The target is ferredoxin from Tremblaya princeps: MAHIVTEGCINCKYTCCVSVCPTDCFREGPNFLAIDQSECVDCSMCARECPAGAVHPESAAPIGSCHFARINMELAMLWPAVRARRDRLRCADRWRSVRRKLHLLRI

The starting antibody Fv, with its heavy chain (HC) and light chain (LC) each numbered sequentially, is: VH: EVQLVESGGGLVQPGGSLRLSCAASGFTSSNGFMHWVRQAPGKGLEWVAYINLKRGKTYYADSVKGRFTISADTSKNTAYLQMNSLRAEDTAVYYCARSSPSPSIPKSEWLGPFYWGQGTLVTVSS VL: DIQMTQSPSSLSASVGDRVTITCRASQSVYNRLAWYQQKPGKAPKLLIYSASTLQSGVPSRFSGSRSGTDFTLTISSLQPEDFATYYCQQDGFHPLTFGQGTKVEIK

This is the structural model for those sequences.
């Protein structure tokens, strides 16, 4: 199993999780981070770092988030690696607690 | 056969420096994590640091951060621990340890130690 | 930091006894827990990883289980070579932390 990034990350991209990943398995899109599950060692170091609470082990992901396992897998094949923390998106704090953001995900 | 051999331990004065080495052999992959774990006399185990062998990424226990540096030379299958500003509480047997080599599994699901060396004693005393 | 609390600190048992050692994490570490055996003057030896997975070459009398933040190492029938100190360790969060150890002695 691996960790996945769920809906909470959309339009936030705090990137606090990136610096603690032992394998640098995060991949960066325009408004979301995805995990390359083939490189994830399924530790939990990234999960407590996300201010939006968006990173979870797949087995403990929030109800209704199961489709994010596939989303992470597909987007991680498209997006470049990110190995260092970056500035959050400008409106991250406004979007932090907003639900039902999947339609906003940018490829 | 998997083997880890530590060297470089000894007696050193407070404030001094010492460099430990860990020679690894028998691993089929250069990927994985190399750890240092210490055990003070009569005490339990304390994790010190690890390095991701593929990417060079490192993490340290707070008790040693800023004073100790873990490094690796993958061409020599050797990891190092540079210990500076040593204190009496750093006195311990220092073990190197390695995560699984994973030759039949493409990725290890376990970060922590699988294989351990026999340890090298570091004594910090006046 | 995640505290790993083992109980008991020591125990005395006879060959053939069923021995149970407990490790409690101060917060959830999911399944990111290992058990090690250490004999005097020797390096630790891995017994169990991922809470319940037996390492290759370890006798089947050893088993591990998880209930929430409580983890248990069980030796179903103690053998003379099992008298040692046992440690748990979590690798789910930085810093990696060990329990304080449980010494198993001959009665």
């Amino acid at each position: 199993m691996a960790h996945i990034v769920t809906e909470g990350c959309i339009n936030c991209k705090y990137t606090c999780c990136v610096s603690v990943c032992p394998t640098d398995c995060f991949r960066e899109g325009p408004n979301f981070l995805a995990i390359d599950q083939s490189e994830c060692v399924d530790c939990s170091m990234c999960a407590r770092e996300c201010p939006a609470g968006a990173v979870h082990p797949e087995s403990a992901a929030p109800i209704g988030s199961c489709h994010f396992a596939r989303i992470n897998m597909e987007l991680a094949m498209l997006w470049p690696a990110v190995r260092a923390r970056r500035d959050r998106l400008r409106c991250a704090d406004r979007w932090r607690s907003v639900r039902r953001k999947l339609h906003l995900l940018r490829i | 056969e998997v083997q880890l051999v530590e060297s470089g331990g000894g007696l050193v004065q407070p404030g001094g420096s010492l460099r430990l080495s860990c020679a690894a052999s028998g691993f089929t992959s250069s990927n994985g994590f190399m750890h240092w774990v210490r055990q003070a006399p009569g005490k339990g185990l304390e994790w010190v640091a690890y390095i991701n062998l593929k990417r060079g990424k490192t993490y340290y226990a707070d008790s040693v951060k800023g004073r100790f540096t873990i490094s690796a030379d993958t061409s020599k299958n050797t990891a190092y621990l540079q210990m500076n500003s040593l204190r009496a509480e750093d006195t311990a047997v220092y073990y190197c340890a390695r995560s699984s080599p994973s030759p039949s599994i493409p990725k290890s699901e376990w970060l922590g130690p699988f294989y351990w060396g026999q340890g090298t004693l570091v004594t910090v005393s006046s | 930091d995640i505290q790993m609390t083992q109980s008991p600190s020591s125990l005395s048992a006879s060959v053939g006894d069923r021995v149970t050692i407990t490790c409690r994490a101060s917060q959830s570490v999911y399944n990111r827990l290992a058990w090690y055996q250490q004999k005097p003057g020797k390096a630790p030896k891995l017994l169990i990883y991922s809470a319940s997975t037996l390492q290759s070459g370890v006798p089947s009398r050893f088993s591990g289980s998880r209930s929430g933040t409580d983890f248990t190492l069980t030796i179903s029938s103690l053998q003379p070579e099992d008298f040692a100190t046992y440690y748990c360790q979590q690798d789910g969060f930085h810093p990696l932390t060990f329990g304080q150890g449980t010494k198993v002695e001959i009665k």

All structures and outcomes here come from computational prediction, and none has been confirmed by experiment.

## Mutant 1: LC 92 and 94

With LC p.Gly92Tyr and LC p.His94Asp, the design ranks far worse than the start. Originally, LC Gly92 makes backbone hydrogen bonds with target Ser44 and Met45, and LC His94 rests against Met45. The mutant cannot be placed reliably on the target, so there are no new contacts to interpret, and the starting sequence remains the working design.

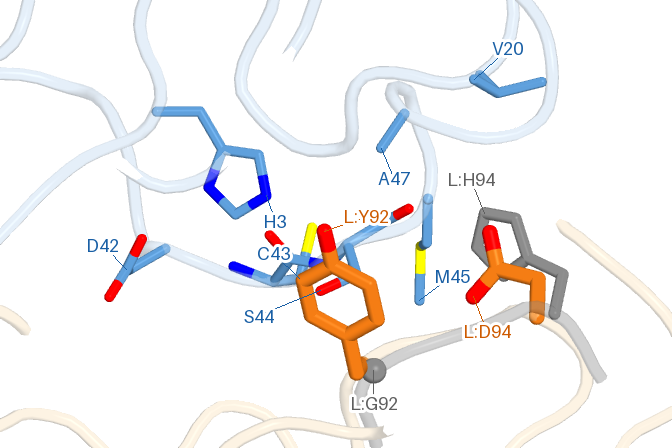
LC p.Gly92Tyr and p.His94Asp laid onto the earlier pose near target Ser44 and Met45, with old side chains gray, new ones orange and target residues blue. The close-ups each come from a single predicted structure, whose polar contacts are dashed; the text follows the consensus of the predictions, so the two can differ.

## Mutant 2: LC 30

LC p.Tyr30Glu improves predicted binding. The tyrosine lies against target Ser44 and Pro57, whereas the glutamate only grazes Ser44 and Arg48. A negative charge may suit the neighborhood of Arg48, though no salt bridge appears. Elsewhere, LC Gly92 gains a backbone hydrogen bond to that arginine and several HC contacts shift, so the benefit could be indirect. LC Glu30 enters the working design.

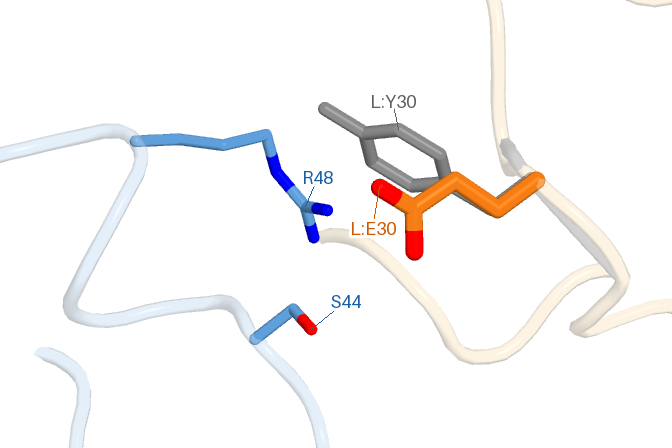
LC p.Tyr30Glu beside target Ser44 and Arg48, with the old binder laid onto the new pose.

## Mutant 3: HC 33

HC p.Phe33Leu is inferior to the working design by the score. The phenylalanine packs against target Pro22, which leucine hardly reaches. Aromatic faces stack well on proline rings, and the shorter, branched side chain probably covers this one less well. The phenylalanine stays.

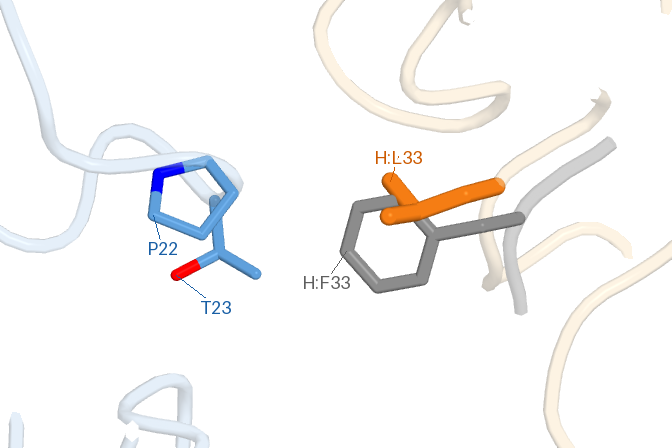
HC p.Phe33Leu with target Pro22 and Thr23.

## Mutant 4: HC 52 and LC 92

Combining HC p.Asn52Tyr with LC p.Gly92Arg puts the design ahead in the prediction. HC Asn52 hydrogen-bonds to the backbone of target Pro22; the larger tyrosine instead packs on Thr23 and hydrogen-bonds to Glu39. HC Phe33 now touches Thr23 too.

LC Arg92 trades glycine's bond to target Arg48 for packing on Ser44 and a bond to its backbone, despite sitting near the like charge of Arg48. The position evidently has room for a long side chain. Either replacement could be responsible, and both are carried forward.

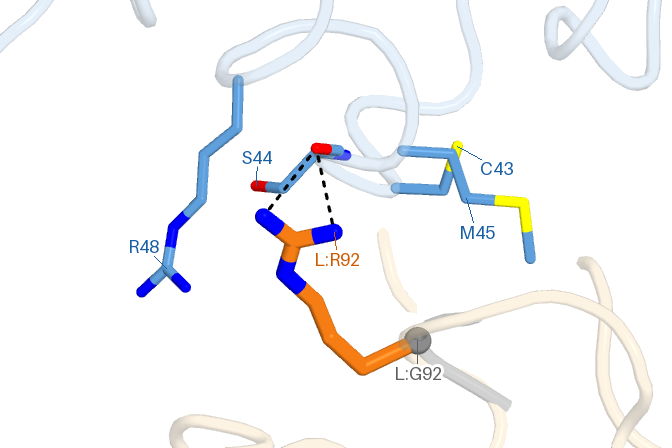
LC p.Gly92Arg with target Cys43, Ser44, Met45 and Arg48.

## Mutant 5: LC 32

LC p.Arg32Ile greatly reduces predicted binding. The arginine packs on target Cys43, while isoleucine holds no lasting contact, and HC Ser108 also loses its packing on target Asp42. Arginine's reach, and perhaps its charge near that aspartate, appear to matter. The working design is unchanged.

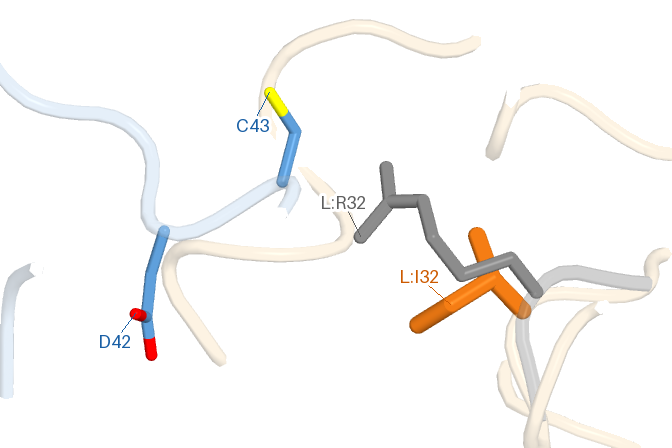
LC p.Arg32Ile near target Asp42 and Cys43.

## Mutant 6: LC 32

LC p.Arg32Leu ranks far worse than the working design. Leucine only brushes target Cys43, and HC Ser108 again comes off Asp42. Two separate single replacements now suggest that a shorter hydrophobic side chain cannot do this arginine's job, and LC Arg32 is retained.

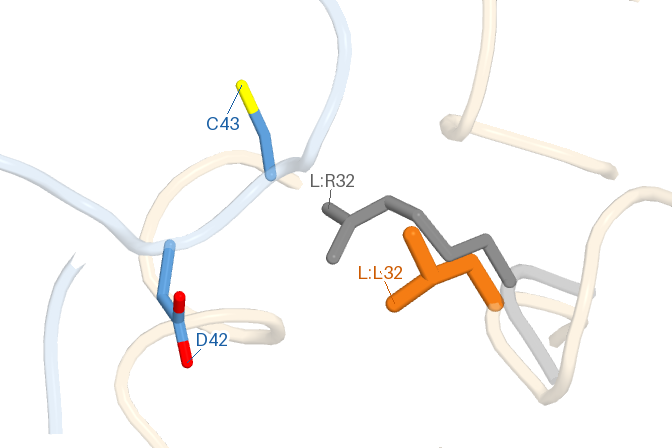
LC p.Arg32Leu near target Asp42 and Cys43.

## Mutant 7: HC 54 and LC 96

The pairing of HC p.Lys54Phe and LC p.Leu96Thr falls far behind in the prediction. HC Lys54 packs on target Glu39 and forms a salt bridge with it; phenylalanine has no charge to offer and scarcely meets it. LC Thr96 loses leucine's faint contact with target Met45, and HC Tyr59 lets go of target Ser19 and Val20. The missing salt bridge is a plausible cause, but is not tested alone. Neither replacement is kept.

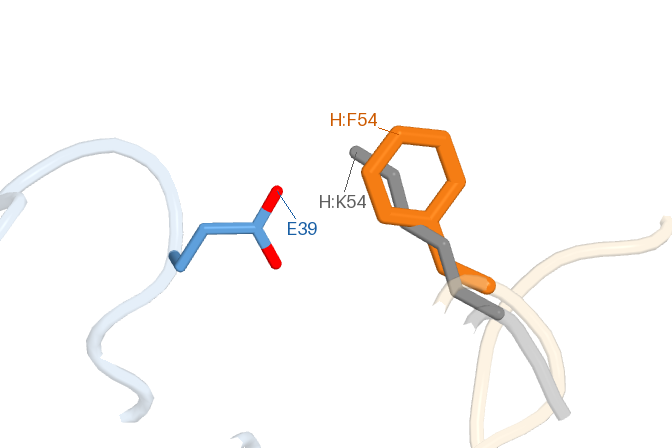
HC p.Lys54Phe beside target Glu39.

## Mutant 8: HC 57 and LC 96

A design carrying HC p.Lys57Arg and LC p.Leu96Phe is superior by the score. Like the lysine, HC Arg57 packs on target Pro22 and Asp24, forms a salt bridge with Asp24 and bonds to the Arg83 backbone. It adds hydrogen bonds to the backbones of Val18 and Ser19, as suits a guanidinium group with several donors, although it lies near the positive charge of Arg83.

LC Phe96 turns leucine's marginal touch on target Met45 into real packing, and aromatic rings pair well with methionine. The credit cannot be divided, and both join the working design.

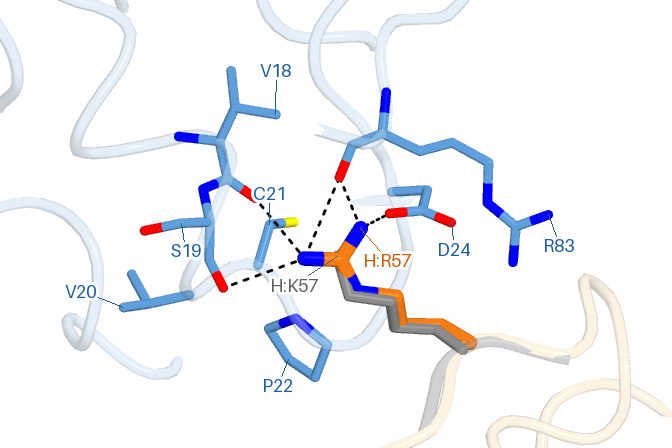
HC p.Lys57Arg with target Val18 to Pro22, Asp24 and Arg83.

## Mutant 9: LC 32 and 93

Predicted binding is reduced with LC p.Arg32Ser and LC p.Phe93Leu. Serine loses the arginine's contact with target Cys43, and HC Ser108 leaves Asp42 once more. LC Leu93 packs on target Arg48, which the phenylalanine only skims, while LC His94 loses target Val20. The result fits the earlier losses at LC 32, though the leucine's share is unknown. Both are dropped.

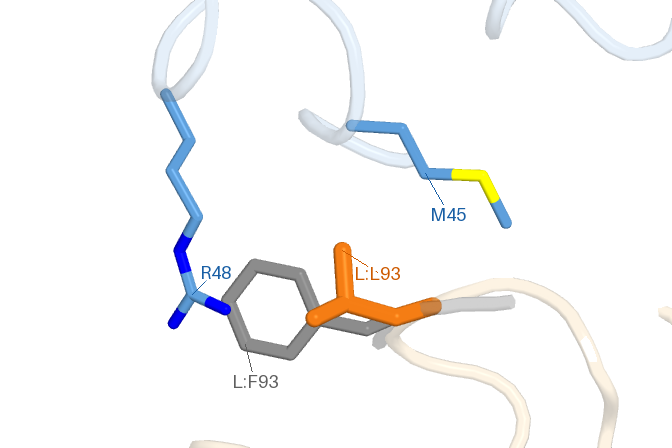
LC p.Phe93Leu with target Met45 and Arg48.

## Mutant 10: HC 114 and LC 94

HC p.Phe114His together with LC p.His94Trp ranks worse than the working design. Neither residue at HC 114 holds a stable contact with the target. LC Trp94 keeps histidine's packing on target Val20 and Met45 and adds a bond to the Val20 backbone, but HC Tyr59 loses its packing on Val20 and its bond to Ser19. The larger ring may compete with that tyrosine, or HC 114 may act indirectly. The pair is set aside.

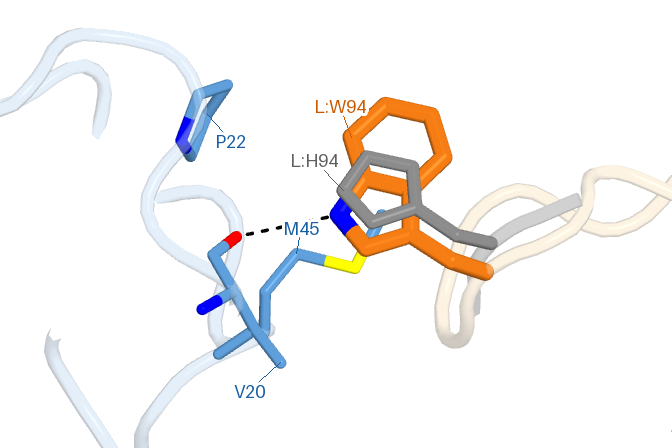
LC p.His94Trp with target Val20, Pro22 and Met45.

## Mutant 11: HC 99 and LC 94

With HC p.Ser99Gly and LC p.His94Trp, the design comes out behind in the prediction. HC 99 has no persistent target contact before or after. The tryptophan again bonds to target Val20 and now extends its packing to Pro22, which HC Phe33 loses. In both tryptophan mutants another binder residue gives up contact, hinting at crowding, although the replacement is never tested alone. The working design stands.

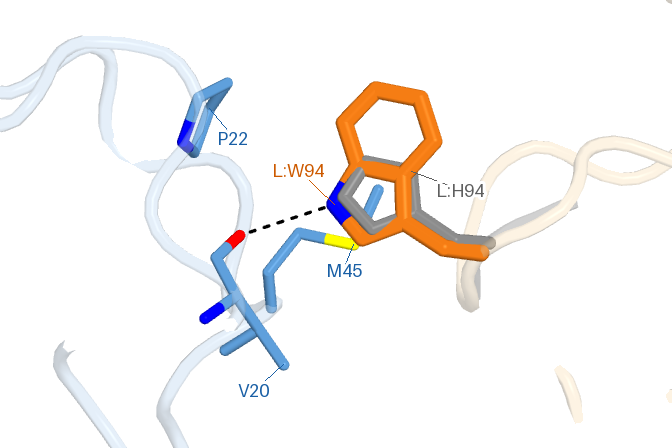
LC p.His94Trp against target Val20, Pro22 and Met45.

## Mutant 12: LC 32 and 94

LC p.Arg32Ile with LC p.His94Met is far inferior by the score. Isoleucine again fails to hold target Cys43. Methionine keeps histidine's contact with target Met45 but not with Val20, and HC Tyr59 loses its Val20 packing as well. Since the isoleucine alone causes a large drop in mutant 5, this says little about the methionine. Neither goes forward.

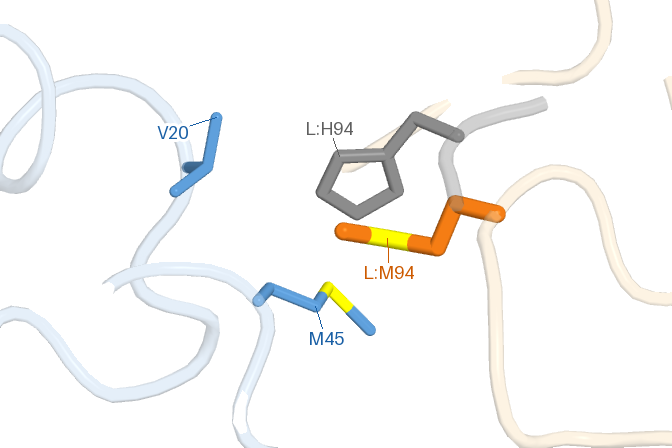
LC p.His94Met with target Val20 and Met45.

## Mutant 13: HC 33 and 108

HC p.Phe33Met and HC p.Ser108Gly leave predicted binding essentially unchanged. Methionine still packs on target Pro22, perhaps reaching it more easily than leucine, but gives up Thr23. HC Gly108 loses serine's packing on target Asp42 yet keeps the backbone hydrogen bond with Val41, which needs no side chain. HC Lys107 picks up packing on Cys40 and Asp42, possibly compensating. The working design is retained.

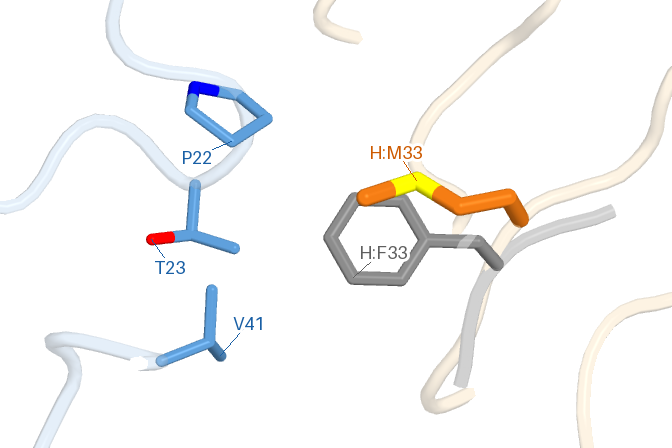
HC p.Phe33Met with target Pro22, Thr23 and Val41.

## Mutant 14: HC 55 and 111

Introducing HC p.Arg55Tyr and HC p.Leu111Val reduces predicted binding. HC Arg55 forms a salt bridge with target Glu39 and a backbone hydrogen bond to Arg83; tyrosine packs on and hydrogen-bonds to Glu39 instead. HC Val111 packs on target Val41 in place of leucine's light contacts with Pro22, Cys43 and Met45. The salt bridge may be worth more than relief from the like charge of target Arg27, but the valine could also contribute. Both are discarded.

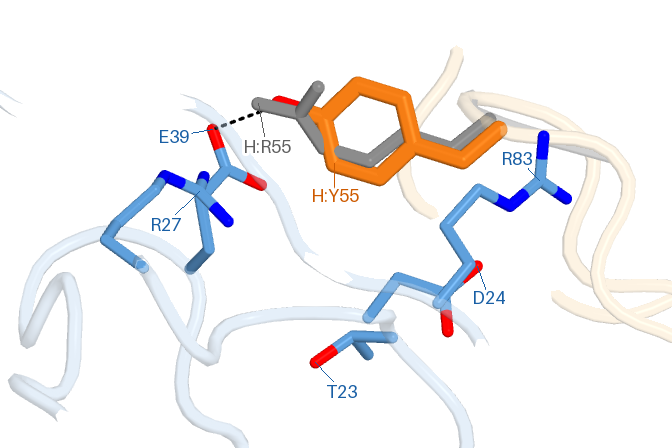
HC p.Arg55Tyr with target Asp24, Arg27, Glu39 and Arg83.

## Mutant 15: HC 57 and LC 92

The combination of HC p.Arg57Lys and LC p.Arg92Glu ranks worse. Lysine retains the salt bridge with target Asp24 and the bond to Val18, but exchanges the Ser19 and Arg83 bonds for one to Cys21. LC Glu92 leaves target Ser44 and forms a salt bridge with Arg48. Turning a like-charge pair into an attractive one is therefore not enough in this combination, and both arginines stay.

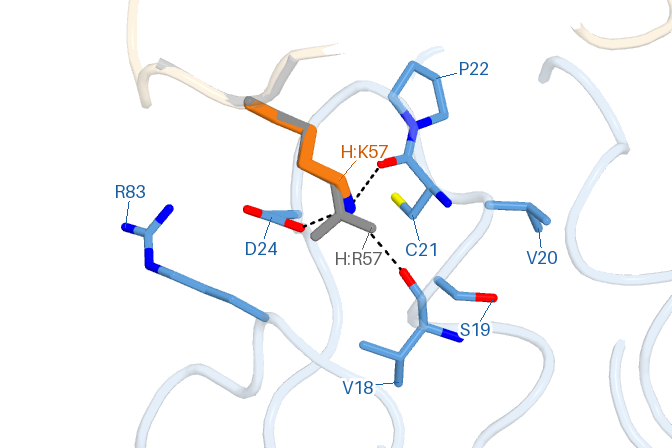
HC p.Arg57Lys with target Val18 to Pro22, Asp24 and Arg83.

## Mutant 16: HC 52 and 107

Predicted binding is greatly reduced by HC p.Tyr52Asn with HC p.Lys107Ile. Asparagine returns to the target Pro22 backbone, giving up Thr23 and Glu39, and HC Phe33, Tyr50 and Lys54 all lose packing. Isoleucine still touches target Val41, but has no amino group to replace lysine's bonds to the Gln37 and Cys40 backbones. Either loss could matter, and the working design keeps both residues.

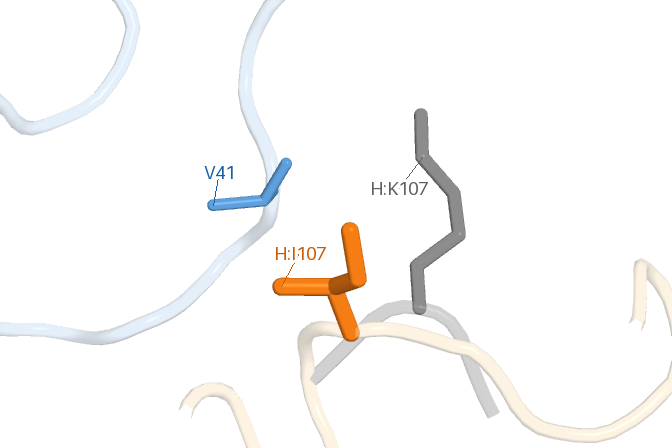
HC p.Lys107Ile beside target Val41, with the old binder laid onto the new pose.

## Mutant 17: HC 55 and 57

HC p.Arg55Lys plus HC p.Arg57Asn comes out far behind in the prediction. HC Lys55 preserves the salt bridge with target Glu39 and bonds to the Thr23 and Asp24 backbones instead of Arg83. The short, neutral HC Asn57 keeps only the packing on target Pro22, losing the Asp24 salt bridge and all its backbone bonds. That makes it the likelier cause, though HC Tyr52 and Lys54 also lose contacts with Glu39. Neither replacement is adopted.

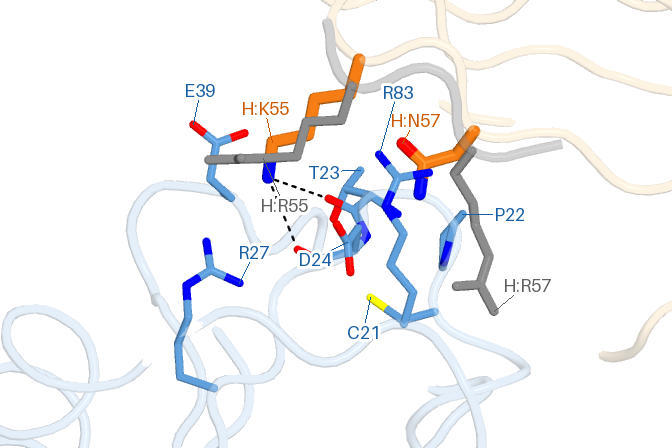
HC p.Arg57Asn and p.Arg55Lys with target Pro22, Thr23, Asp24, Glu39 and Arg83.

## The final design

The best design overall is mutant 8, which ranks far better than the start and has a confidently predicted interface. It carries HC p.Asn52Tyr, HC p.Lys57Arg, LC p.Tyr30Glu, LC p.Gly92Arg and LC p.Leu96Phe.

Its sequence is: VH: EVQLVESGGGLVQPGGSLRLSCAASGFTSSNGFMHWVRQAPGKGLEWVAYIYLKRGRTYYADSVKGRFTISADTSKNTAYLQMNSLRAEDTAVYYCARSSPSPSIPKSEWLGPFYWGQGTLVTVSS VL: DIQMTQSPSSLSASVGDRVTITCRASQSVENRLAWYQQKPGKAPKLLIYSASTLQSGVPSRFSGSRSGTDFTLTISSLQPEDFATYYCQQDRFHPFTFGQGTKVEIK

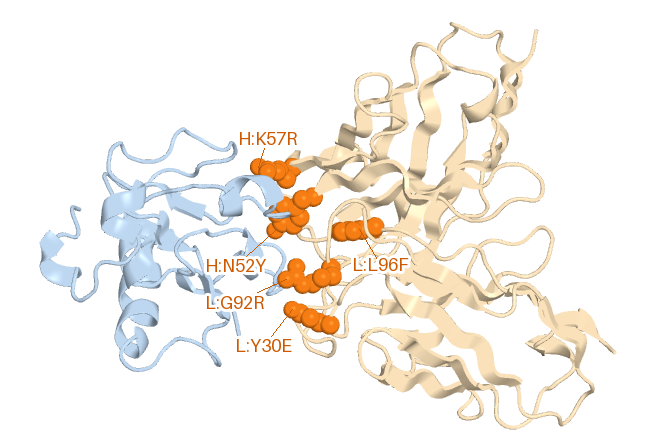
The final complex, with the target pale blue, the binder pale orange and the side chains that differ from the start as orange spheres.

## What the predictions favor

The predictions favor long, positive side chains facing the target's acids and backbone: HC Arg57 at Asp24, HC Lys54 and Arg55 at Glu39, and HC Lys107 at Gln37 and Cys40. The clearest single case is LC Arg32 on target Cys43, where isoleucine and leucine each carry a large predicted cost.

Aromatic rings suit the neighboring surfaces, with HC Phe33, Tyr50 and Tyr52 over target Pro22 and Thr23, HC Tyr59 and LC His94 at Val20, and LC Phe96 on Met45. Near target Ser44, the favored design has glutamate at LC 30 and arginine at LC 92.

The predictions argue against shortening or neutralizing the basic residues, against leucine at HC 33 and, more tentatively, against tryptophan at LC 94. Apart from LC 30, LC 32 and HC 33, these preferences rest on paired replacements or modelled contacts alone, and are correspondingly less certain.